# Reading an antibody interface with GspE, mutation by mutation

The target is a type II secretion system protein GspE N-terminal domain-containing protein from Desulfobacterales, possibly a single domain of it: MGNEYLTYRFGFMAVQKGFVTPEQVSNALEVQFDENVGAKKHRLIGEILVDMGFMDTSQVNKVLESMSEKPLPLLFDMRV

The starting binder is an antibody Fv with heavy and light variable domains: VH: EVQLVQSGPEVKKPGASIKVSCRASGYKFRFYLITWVRQAPGQGLEWMGWIIPADGITNSAQKFQGRVTMTTDTSTSTAYMEVRSLRSDDTAVYYCARGNLFAPPSSFFDYWGQGTLVTVSS VL: DIVMTQSPLSLPVTLGQPASISCRSSRGLLYSDGNVGLNWFQQRPGQSPRRLIHNASSRDSGVPDRFSGSGSRTDFTLKISRVEAEDVGVYYCMQLLELPITFGQGTKVEIK

A model of the two together, with the target as the first chain:
Amino acid sequence: MGNEYLTYRFGFMAVQKGFVTPEQVSNALEVQFDENVGAKKHRLIGEILVDMGFMDTSQVNKVLESMSEKPLPLLFDMRV
Amino acid sequence: EVQLVQSGPEVKKPGASIKVSCRASGYKFRFYLITWVRQAPGQGLEWMGWIIPADGITNSAQKFQGRVTMTTDTSTSTAYMEVRSLRSDDTAVYYCARGNLFAPPSSFFDYWGQGTLVTVSS
Amino acid sequence: DIVMTQSPLSLPVTLGQPASISCRSSRGLLYSDGNVGLNWFQQRPGQSPRRLIHNASSRDSGVPDRFSGSGSRTDFTLKISRVEAEDVGVYYCMQLLELPITFGQGTKVEIK
């Protein structure tokens, strides 16, 4: 599993928990992609979502805790 | 306003290949999958596959594996679908449609391209 | 593969009367999170498909309330409470539970 898998898994779970919308996640990932290509910053998706005002640290921690549990539903596996 | 604009109709001979384009506008392209669906004249809809522009990962129906290549160009927000070794039964209207990668799949295919008629005849 | 079977395949209706289209899947379409992987599309003559209903029963924005979806597990229904001339076209159900994505054969609705 690469870093992209964990990033996508974070985004999907954050949407499932109702913390963010799908579009907010995809927009934050566009920011992350642009930073990785053209800048020194390498922020994690959770940091970007907090900085954009879409999540808070408590919500990020809840998603991270869930990621250490059972695998996501079949829906996520169909995409990746 | 979200739009998917496809390339124009084409006529091909058996054995040739066709590359259909689907240009997206009105949204940020990279993290929306692009699906390809075809429809033979007077027939129903048939899913061909999809591609995730961000990483180029594809999934395609088994009957098309080996003959179909899906690609994207994120700099132009354009998806491409190529069918090689065309046969007469590949005559169809080919559609593209989008889905946000992080949405429930039940929310996919909210916007479709206008369709591209590909006619394969001797 | 999940097989989607529609009936009827041809549905002539009188303007103002109800129409009902059945869709049966070879496997249950319920996700573990409670979502249902069943969508309905309308294709008017000469046009691209348009999504009408997602998640089995949720009407898309801009779709008239005369359209409704219902059903569970393997048996699903699209109803038009009062058919209008603009409703002529072919209606498809589609499952999105697992790959490959599959469609019903289509139901052609026409005014008799």
């Amino acid at each position: 599993m690469g870093n992209e898998y964990l990033t996508y898994r974070f985004g999907f779970m954050a949407v499932q928990k109702g913390f963010v919308t799908p579009e907010q996640v995809s927009n934050a990932l566009e920011v992350q992609f642009d930073e990785n290509v053209g800048a020194k910053k390498h922020r994690l998706i959770g940091e970007i979502l907090v900085d954009m005002g879409f999540m808070d640290t408590s919500q990020v921690n809840k998603v991270l805790e869930s990621m250490s549990e059972k695998p996501l539903p079949l829906l996520f596996d169909m995409r990746v | 306003e979200v739009q998917l604009v496809q390339s124009g109709p084409e006529v091909k001979k058996p054995g040739a290949s066709i590359k259909v384009s689907c240009r997206a506008s009105g949204y940020k392209f990279r993290f929306y999958l692009i699906t390809w669906v075809r429809q033979a004249p007077g027939q129903g809809l048939e899913w061909m596959g999809w591609i995730i522009p961000a990483d180029g990962i594809t999934n395609s129906a088994q009957k098309f594996q080996g003959r179909v290549t899906m690609t994207t160009d994120t700099s132009t927000s354009t998806a491409y679908m190529e069918v090689r070794s065309l046969r007469s039964d590949d005559t169809a209207v080919y559609y593209c449609a989008r889905g946000n990668l992080f949405a429930p799949p039940s929310s996919f295919f909210d916007y479709w391209g206008q369709g591209t008629l590909v006619t394969v005849s001797s | 593969d999940i097989v989607m079977t529609q009936s009827p395949l041809s549905l002539p209706v009188t303007l103002g009367q109800p129409a009902s289209i059945s869709c049966r899947s070879s496997r249950g379409l319920l996700y573990s999170d409670g979502n249902v992987g069943l969508n309905w599309f309308q294709q008017r003559p000469g046009q691209s498909p348009r999504r009408l209903i997602h998640n089995a029963s949720s009407r898309d924005s801009g779709v008239p309330d005369r359209f409704s979806g219902s059903g569970s597990r393997t048996d699903f229904t699209l109803k038009i409470s009062r058919v209008e001339a603009e409703d002529v076209g072919v209606y498809y159900c589609m499952q999105l539970l697992e790959l490959p994505i599959t469609f019903g054969q289509g139901t052609k609705v026409e005014i008799k």

The site is mostly helical. Heavy Phe102, in the CDR-H3 loop, sits among target Tyr8, Gly11, Phe12, Pro22, Val25 and Leu29, while CDR-H1 lies against the stretch from target Ser26 to Phe33. Residues are numbered sequentially along each chain, not by an antibody scheme.

All structures and binding effects here are computed, and none has been measured.

## Heavy Pro104→Tyr

The first candidate, heavy Pro104→Tyr, strengthens the modelled interaction. Proline has no lasting contact with the target, whereas tyrosine lies against target Phe12, Pro73 and Leu75. Its broad ring probably covers a hydrophobic patch that proline cannot reach, outweighing the contacts lost from heavy Phe31 to target Ser26 and heavy Pro105 to target Leu75. This becomes the best design so far.

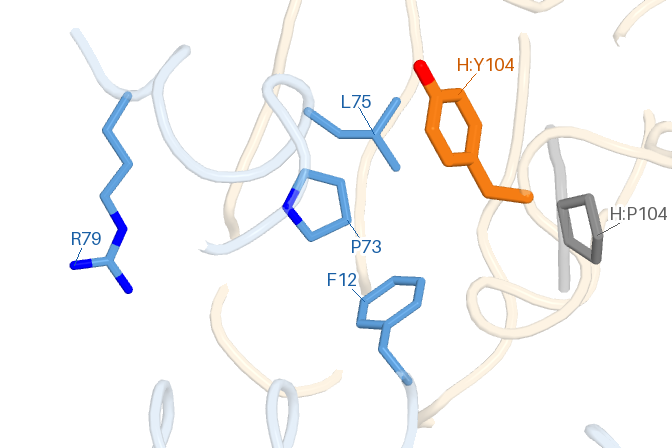
Heavy Pro104→Tyr near target Phe12, Pro73 and Leu75, with the old side chain gray, the new one orange and target residues blue. Only one of the repeated predictions is pictured each time, with dashes for its possible hydrogen bonds; some don't hold up in repeat predictions, and the text doesn't count them.

## Heavy Asn59→Asp

With heavy Asn59→Asp, the modelled interaction is essentially unchanged. Aspartate rests against target Met78, where asparagine has no consistent contact, and heavy Phe31 regains target Ser26. A charged group may gain little from touching a nonpolar methionine. Asn59 stays.

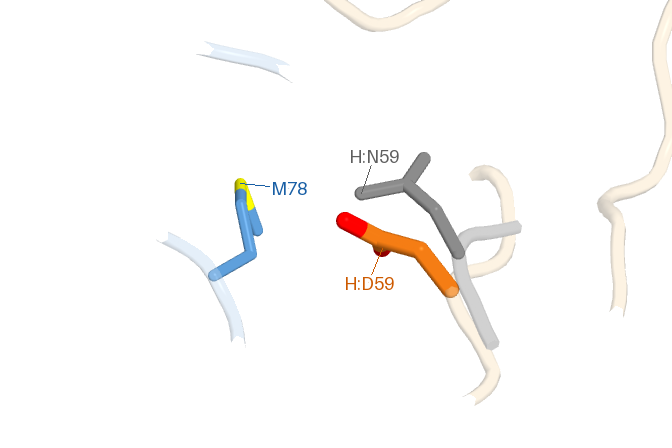
Heavy Asn59→Asp beside target Met78.

## Heavy Arg30→Lys

Heavy Arg30→Lys weakens the modelled interaction. Lysine preserves the salt bridge to target Glu30 and the contact with target Phe33, but loses arginine's packing and backbone hydrogen bond with Glu30. Heavy Asn100 also lets go of target Pro22. Charge alone seems insufficient, perhaps because arginine's flat guanidinium group fits better, and Arg30 remains.

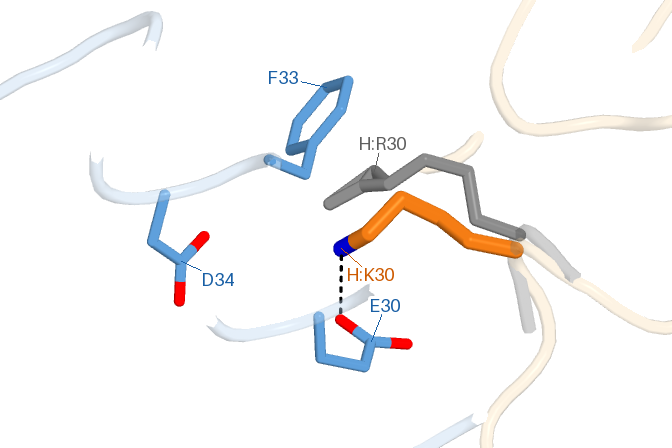
Heavy Arg30→Lys with target Glu30, Phe33 and Asp34.

## Heavy Phe102→Val and light Tyr31→Glu

Pairing heavy Phe102→Val with light Tyr31→Glu makes the modelled interaction much weaker, and no reliable binding geometry emerges. Valine is probably too short for the hydrophobic pocket that phenylalanine fills. However, light Tyr31, which grazes target Pro73, becomes an acid at the same time, so the causes cannot be separated. Neither mutation is kept.

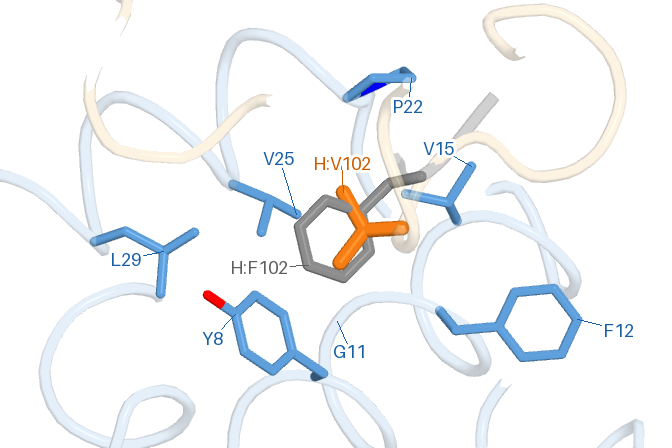
Heavy Phe102→Val among target Tyr8, Gly11, Phe12, Pro22, Val25 and Leu29.

## Heavy Tyr104→Arg

The modelled interaction gets weaker with heavy Tyr104→Arg. Arginine gives up target Phe12, Pro73 and Leu75 and only brushes target Gln16. The binder shifts, and heavy Asp55 loses its hydrogen bond to target Tyr8. A flexible, charged chain appears to be a poor substitute for a ring on this nonpolar patch, so tyrosine stays.

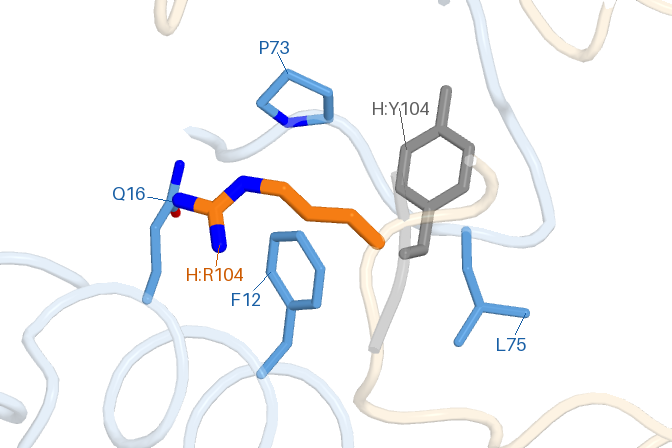
Heavy Tyr104→Arg near target Phe12, Gln16, Pro73 and Leu75.

## Heavy Asn59→Tyr and Phe102→Tyr

This candidate combines heavy Asn59→Tyr and Phe102→Tyr, and the modelled interaction weakens sharply. The binder has no dependable placement. Tyrosine at 102 would push a hydroxyl into a snug, largely nonpolar pocket, which may be costly, though new bulk at the previously unengaged position 59 could also interfere. Both are discarded.

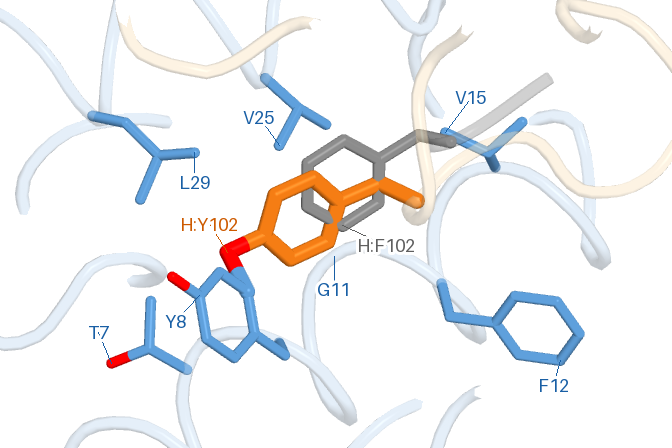
Heavy Phe102→Tyr among target Tyr8, Gly11, Phe12, Val25 and Leu29.

## Heavy Phe102→Leu and Tyr104→Val

Together, heavy Phe102→Leu and Tyr104→Val leave the modelled interaction far weaker, with no credible arrangement of the complex. Both replacements are hydrophobic, but they remove the two rings that contact target Phe12. Size and shape probably matter as well as greasiness, although each mutation's share is unknown. The rings stay.

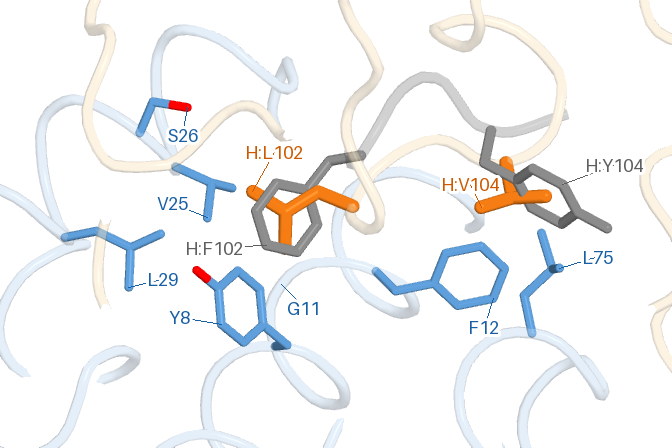
Heavy Phe102→Leu and Tyr104→Val with target Tyr8, Phe12, Val25, Leu29 and Leu75.

## Heavy Ala54→Ser

Heavy Ala54→Ser produces a much weaker modelled interaction. Alanine, in CDR-H2, only skims target Tyr8, yet with serine the complex cannot be placed with confidence. That light contact does not explain so large a loss; the added hydroxyl might disturb the loop. Alanine is retained.

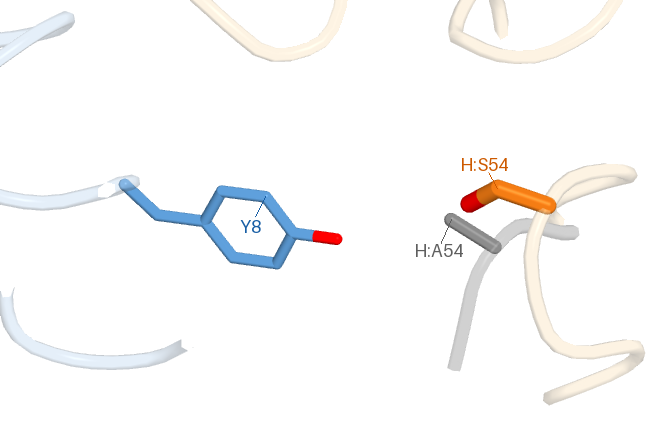
Heavy Ala54→Ser beside target Tyr8.

## Heavy Tyr104→Ile

Under heavy Tyr104→Ile, the modelled interaction weakens. Isoleucine just reaches target Phe12 and misses Pro73 and Leu75, suggesting that a compact, branched chain cannot span the patch. Heavy Asn59 gains a hydrogen bond to the backbone of target Met78, but heavy Asn100 loses one to target Ser26. Tyr104 stays in place.

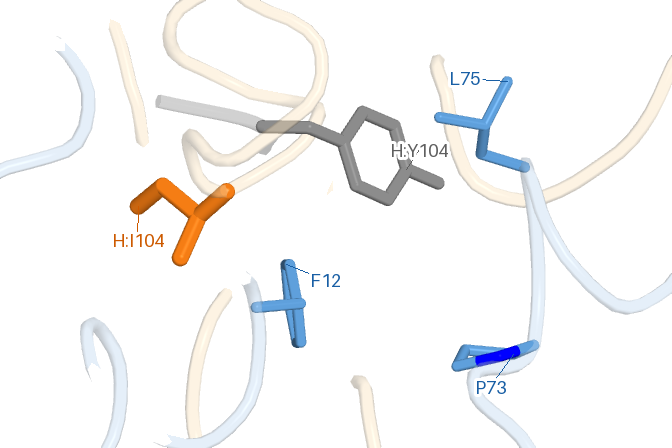
Heavy Tyr104→Ile near target Phe12, Pro73 and Leu75.

## Heavy Asp55→Asn

The modelled interaction gets stronger with heavy Asp55→Asn. Aspartate touches and hydrogen bonds to target Tyr8, while asparagine bonds to target Glu4 instead. The likely advantage is that a neutral amide can donate a hydrogen bond to an acid that would repel aspartate. Heavy Phe31 also recovers target Ser26. The best design so far now carries Tyr104 and Asn55.

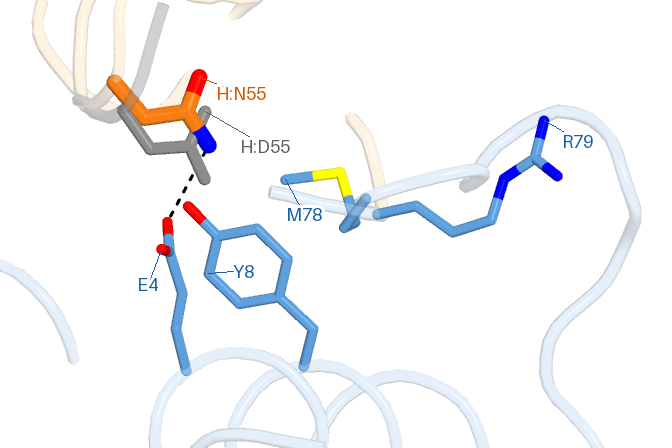
Heavy Asp55→Asn with target Glu4, Tyr8, Met78 and Arg79.

## Heavy Ala54→Pro and light Leu99→Gly

Combining heavy Ala54→Pro with light Leu99→Gly gives a weaker modelled interaction. Proline trades a glancing contact with target Tyr8 for packing against Phe33, and glycine retains only a trace of leucine's contact with target Leu75. Heavy Trp50 and Phe108 pick up target Phe76, but heavy Arg30 loses its salt bridge and heavy Phe31 leaves target Tyr8. Either mutation could be responsible, and neither goes forward.

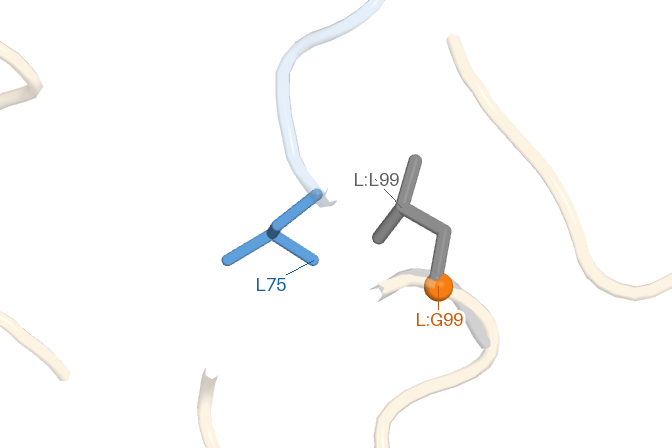
Light Leu99→Gly beside target Leu75, with the old binder laid onto the new pose.

## Heavy Leu101→Trp and Ala103→Trp

Heavy Leu101→Trp and Ala103→Trp greatly weaken the modelled interaction, leaving no trustworthy binding mode. Leucine sits at the edge of target Tyr8, and alanine fits against target Pro22. Two bulky indoles flanking heavy Phe102 may crowd it out of its pocket, though one alone might do so. The pair is dropped.

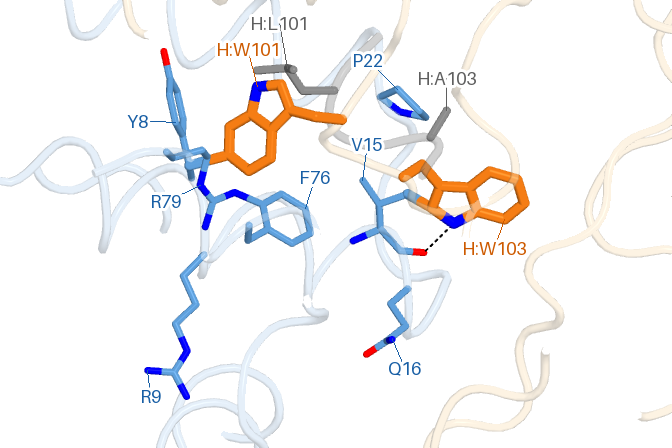
Heavy Leu101→Trp and Ala103→Trp near target Tyr8, Pro22, Phe76 and Arg79.

## Heavy Ile57→Leu and light Leu99→Gly

With heavy Ile57→Leu and light Leu99→Gly, the modelled interaction is far weaker. Leucine at 57 keeps target Val80 and adds Met78, and heavy Asn55 gains a hydrogen bond to target Tyr8, but light Gly99 loses target Leu75. Both candidates with this glycine fare worse, hinting that the lost side chain matters, although neither isolates it. The best design so far stands.

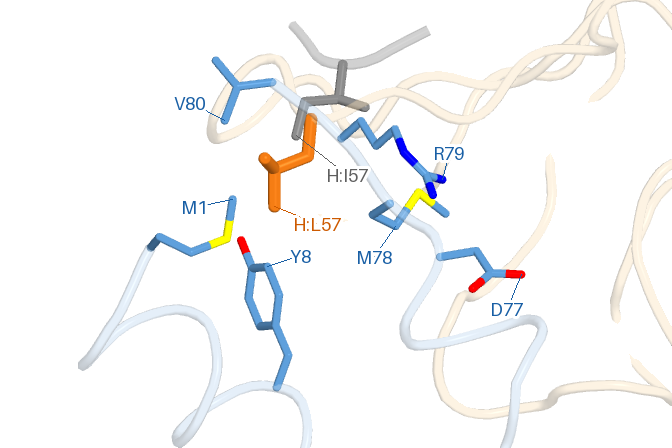
Heavy Ile57→Leu near target Met78 and Val80.

## Light Tyr31→Phe

Light Tyr31→Phe makes the modelled interaction weaker. Tyrosine in this CDR-L1 position now rests on target Pro73, while phenylalanine holds no regular contact. The hydroxyl may extend the ring's reach or help orient it, but no hydrogen bond to the target accounts for the difference. Tyrosine is kept.

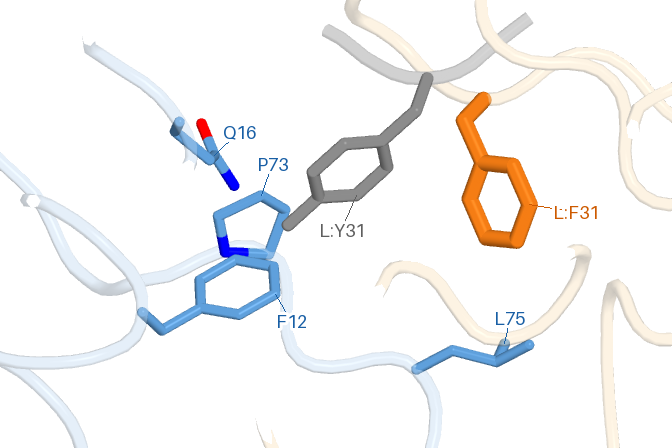
Light Tyr31→Phe near target Phe12, Gln16, Pro73 and Leu75.

## Heavy Tyr104→Gly and light Asp33→Tyr

A much weaker modelled interaction follows from heavy Tyr104→Gly with light Asp33→Tyr. Glycine loses target Pro73 and hardly meets Phe12. The new light-chain tyrosine lies against target Phe12, Gln16 and Lys70 but lacks aspartate's hydrogen bond to Gln16, which light Asn35 now bonds instead. Losing Tyr104 probably contributes, given the single mutations there, though the effect of Tyr33 is unresolved. Neither is adopted.

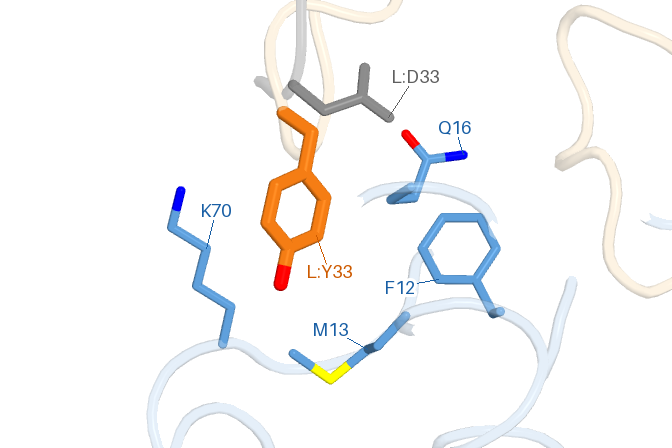
Light Asp33→Tyr with target Phe12, Gln16 and Lys70.

## Heavy Lys28→Arg and Phe31→Leu

Heavy Lys28→Arg plus Phe31→Leu weakens the modelled interaction severely, and the binder's position becomes uncertain. Lysine lies against target Glu30, while phenylalanine spans target Tyr8, Ser26, Leu29 and Glu30. Since arginine preserves the charge, losing the ring is the more plausible cause, but it is not tested alone. Both original residues remain.

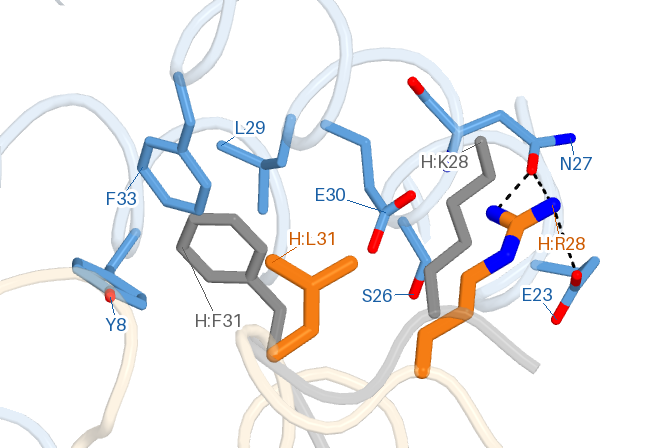
Heavy Lys28→Arg and Phe31→Leu near target Tyr8, Ser26, Leu29 and Glu30.

## Heavy Phe29→Ile and light Ser58→Lys

Heavy Phe29→Ile with light Ser58→Lys strengthens the modelled interaction. Phe29 only grazes target Glu30, and Ile29, Ser58 and Lys58 have no persistent target contact, so direct contacts do not explain the gain. CDR-H1 may settle differently: heavy Phe31 exchanges target Ser26 for Phe33, and heavy Tyr32 takes up Ser26. Neither mutation can be credited alone, and both join the best design so far.

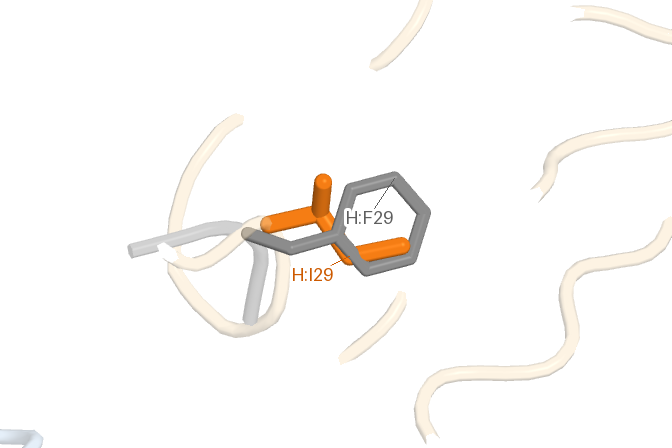
Heavy Phe29→Ile, with no target residue close enough to be drawn.

## Heavy Asn55→Asp and Tyr104→Pro

Restoring two starting residues, heavy Asn55→Asp and Tyr104→Pro, makes the modelled interaction much weaker. Aspartate loses the hydrogen bond to target Glu4, and proline abandons target Phe12, Pro73 and Leu75. The binder shifts, and heavy Phe31, Tyr32 and Leu101 each lose a contact. This agrees with the earlier single mutations, and Asn55 and Tyr104 stay.

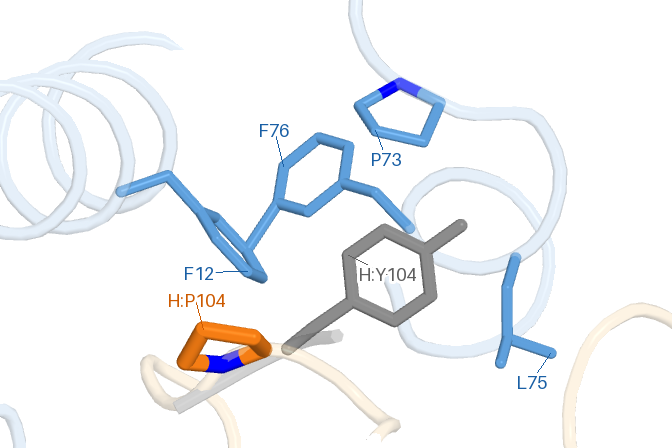
Heavy Tyr104→Pro near target Phe12, Pro73, Leu75 and Phe76.

## The resulting design

The best design overall carries heavy Phe29→Ile, Asp55→Asn and Pro104→Tyr, plus light Ser58→Lys: VH: EVQLVQSGPEVKKPGASIKVSCRASGYKIRFYLITWVRQAPGQGLEWMGWIIPANGITNSAQKFQGRVTMTTDTSTSTAYMEVRSLRSDDTAVYYCARGNLFAYPSSFFDYWGQGTLVTVSS VL: DIVMTQSPLSLPVTLGQPASISCRSSRGLLYSDGNVGLNWFQQRPGQSPRRLIHNASKRDSGVPDRFSGSGSRTDFTLKISRVEAEDVGVYYCMQLLELPITFGQGTKVEIK

Its modelled interaction is far stronger than that of the starting antibody, and its interface is predicted with moderate confidence.

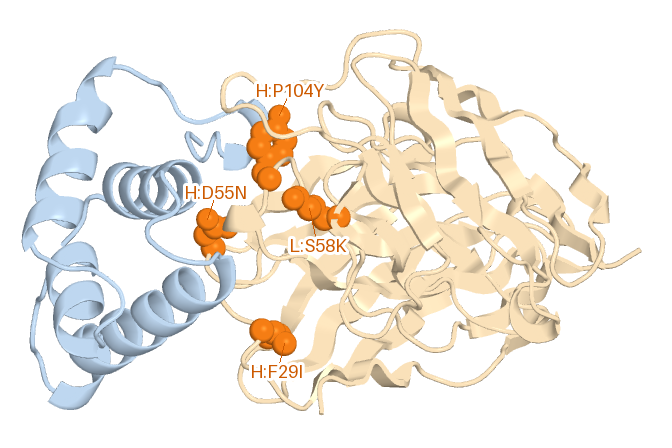
The final complex, with the target pale blue, the binder pale orange and side chains that differ from the start as orange spheres.

## What this target wants from a binder

The predictions favor an aromatic center. Tyrosine at heavy 104 covers target Phe12, Pro73 and Leu75, and outperforms proline, arginine and isoleucine. Heavy Phe102 fills the pocket around target Tyr8, Phe12, Val25 and Leu29, and heavy Phe31 lies alongside. Both phenylalanines look worth keeping, though they are only ever replaced in paired mutations.

Around that center, the predictions favor a neutral hydrogen bond donor at heavy 55 facing target Glu4, arginine over lysine at heavy 30 beside target Glu30, and tyrosine over phenylalanine at light 31. More tentatively, they support leucine at light 99 against target Leu75, and heavy Ile29 paired with light Lys58.

They argue against shrinking the central rings, flanking heavy Phe102 with two tryptophans, placing an acid at heavy 55, or swapping heavy Ala54 for serine. At this site, even a change that looks conservative can weaken predicted binding.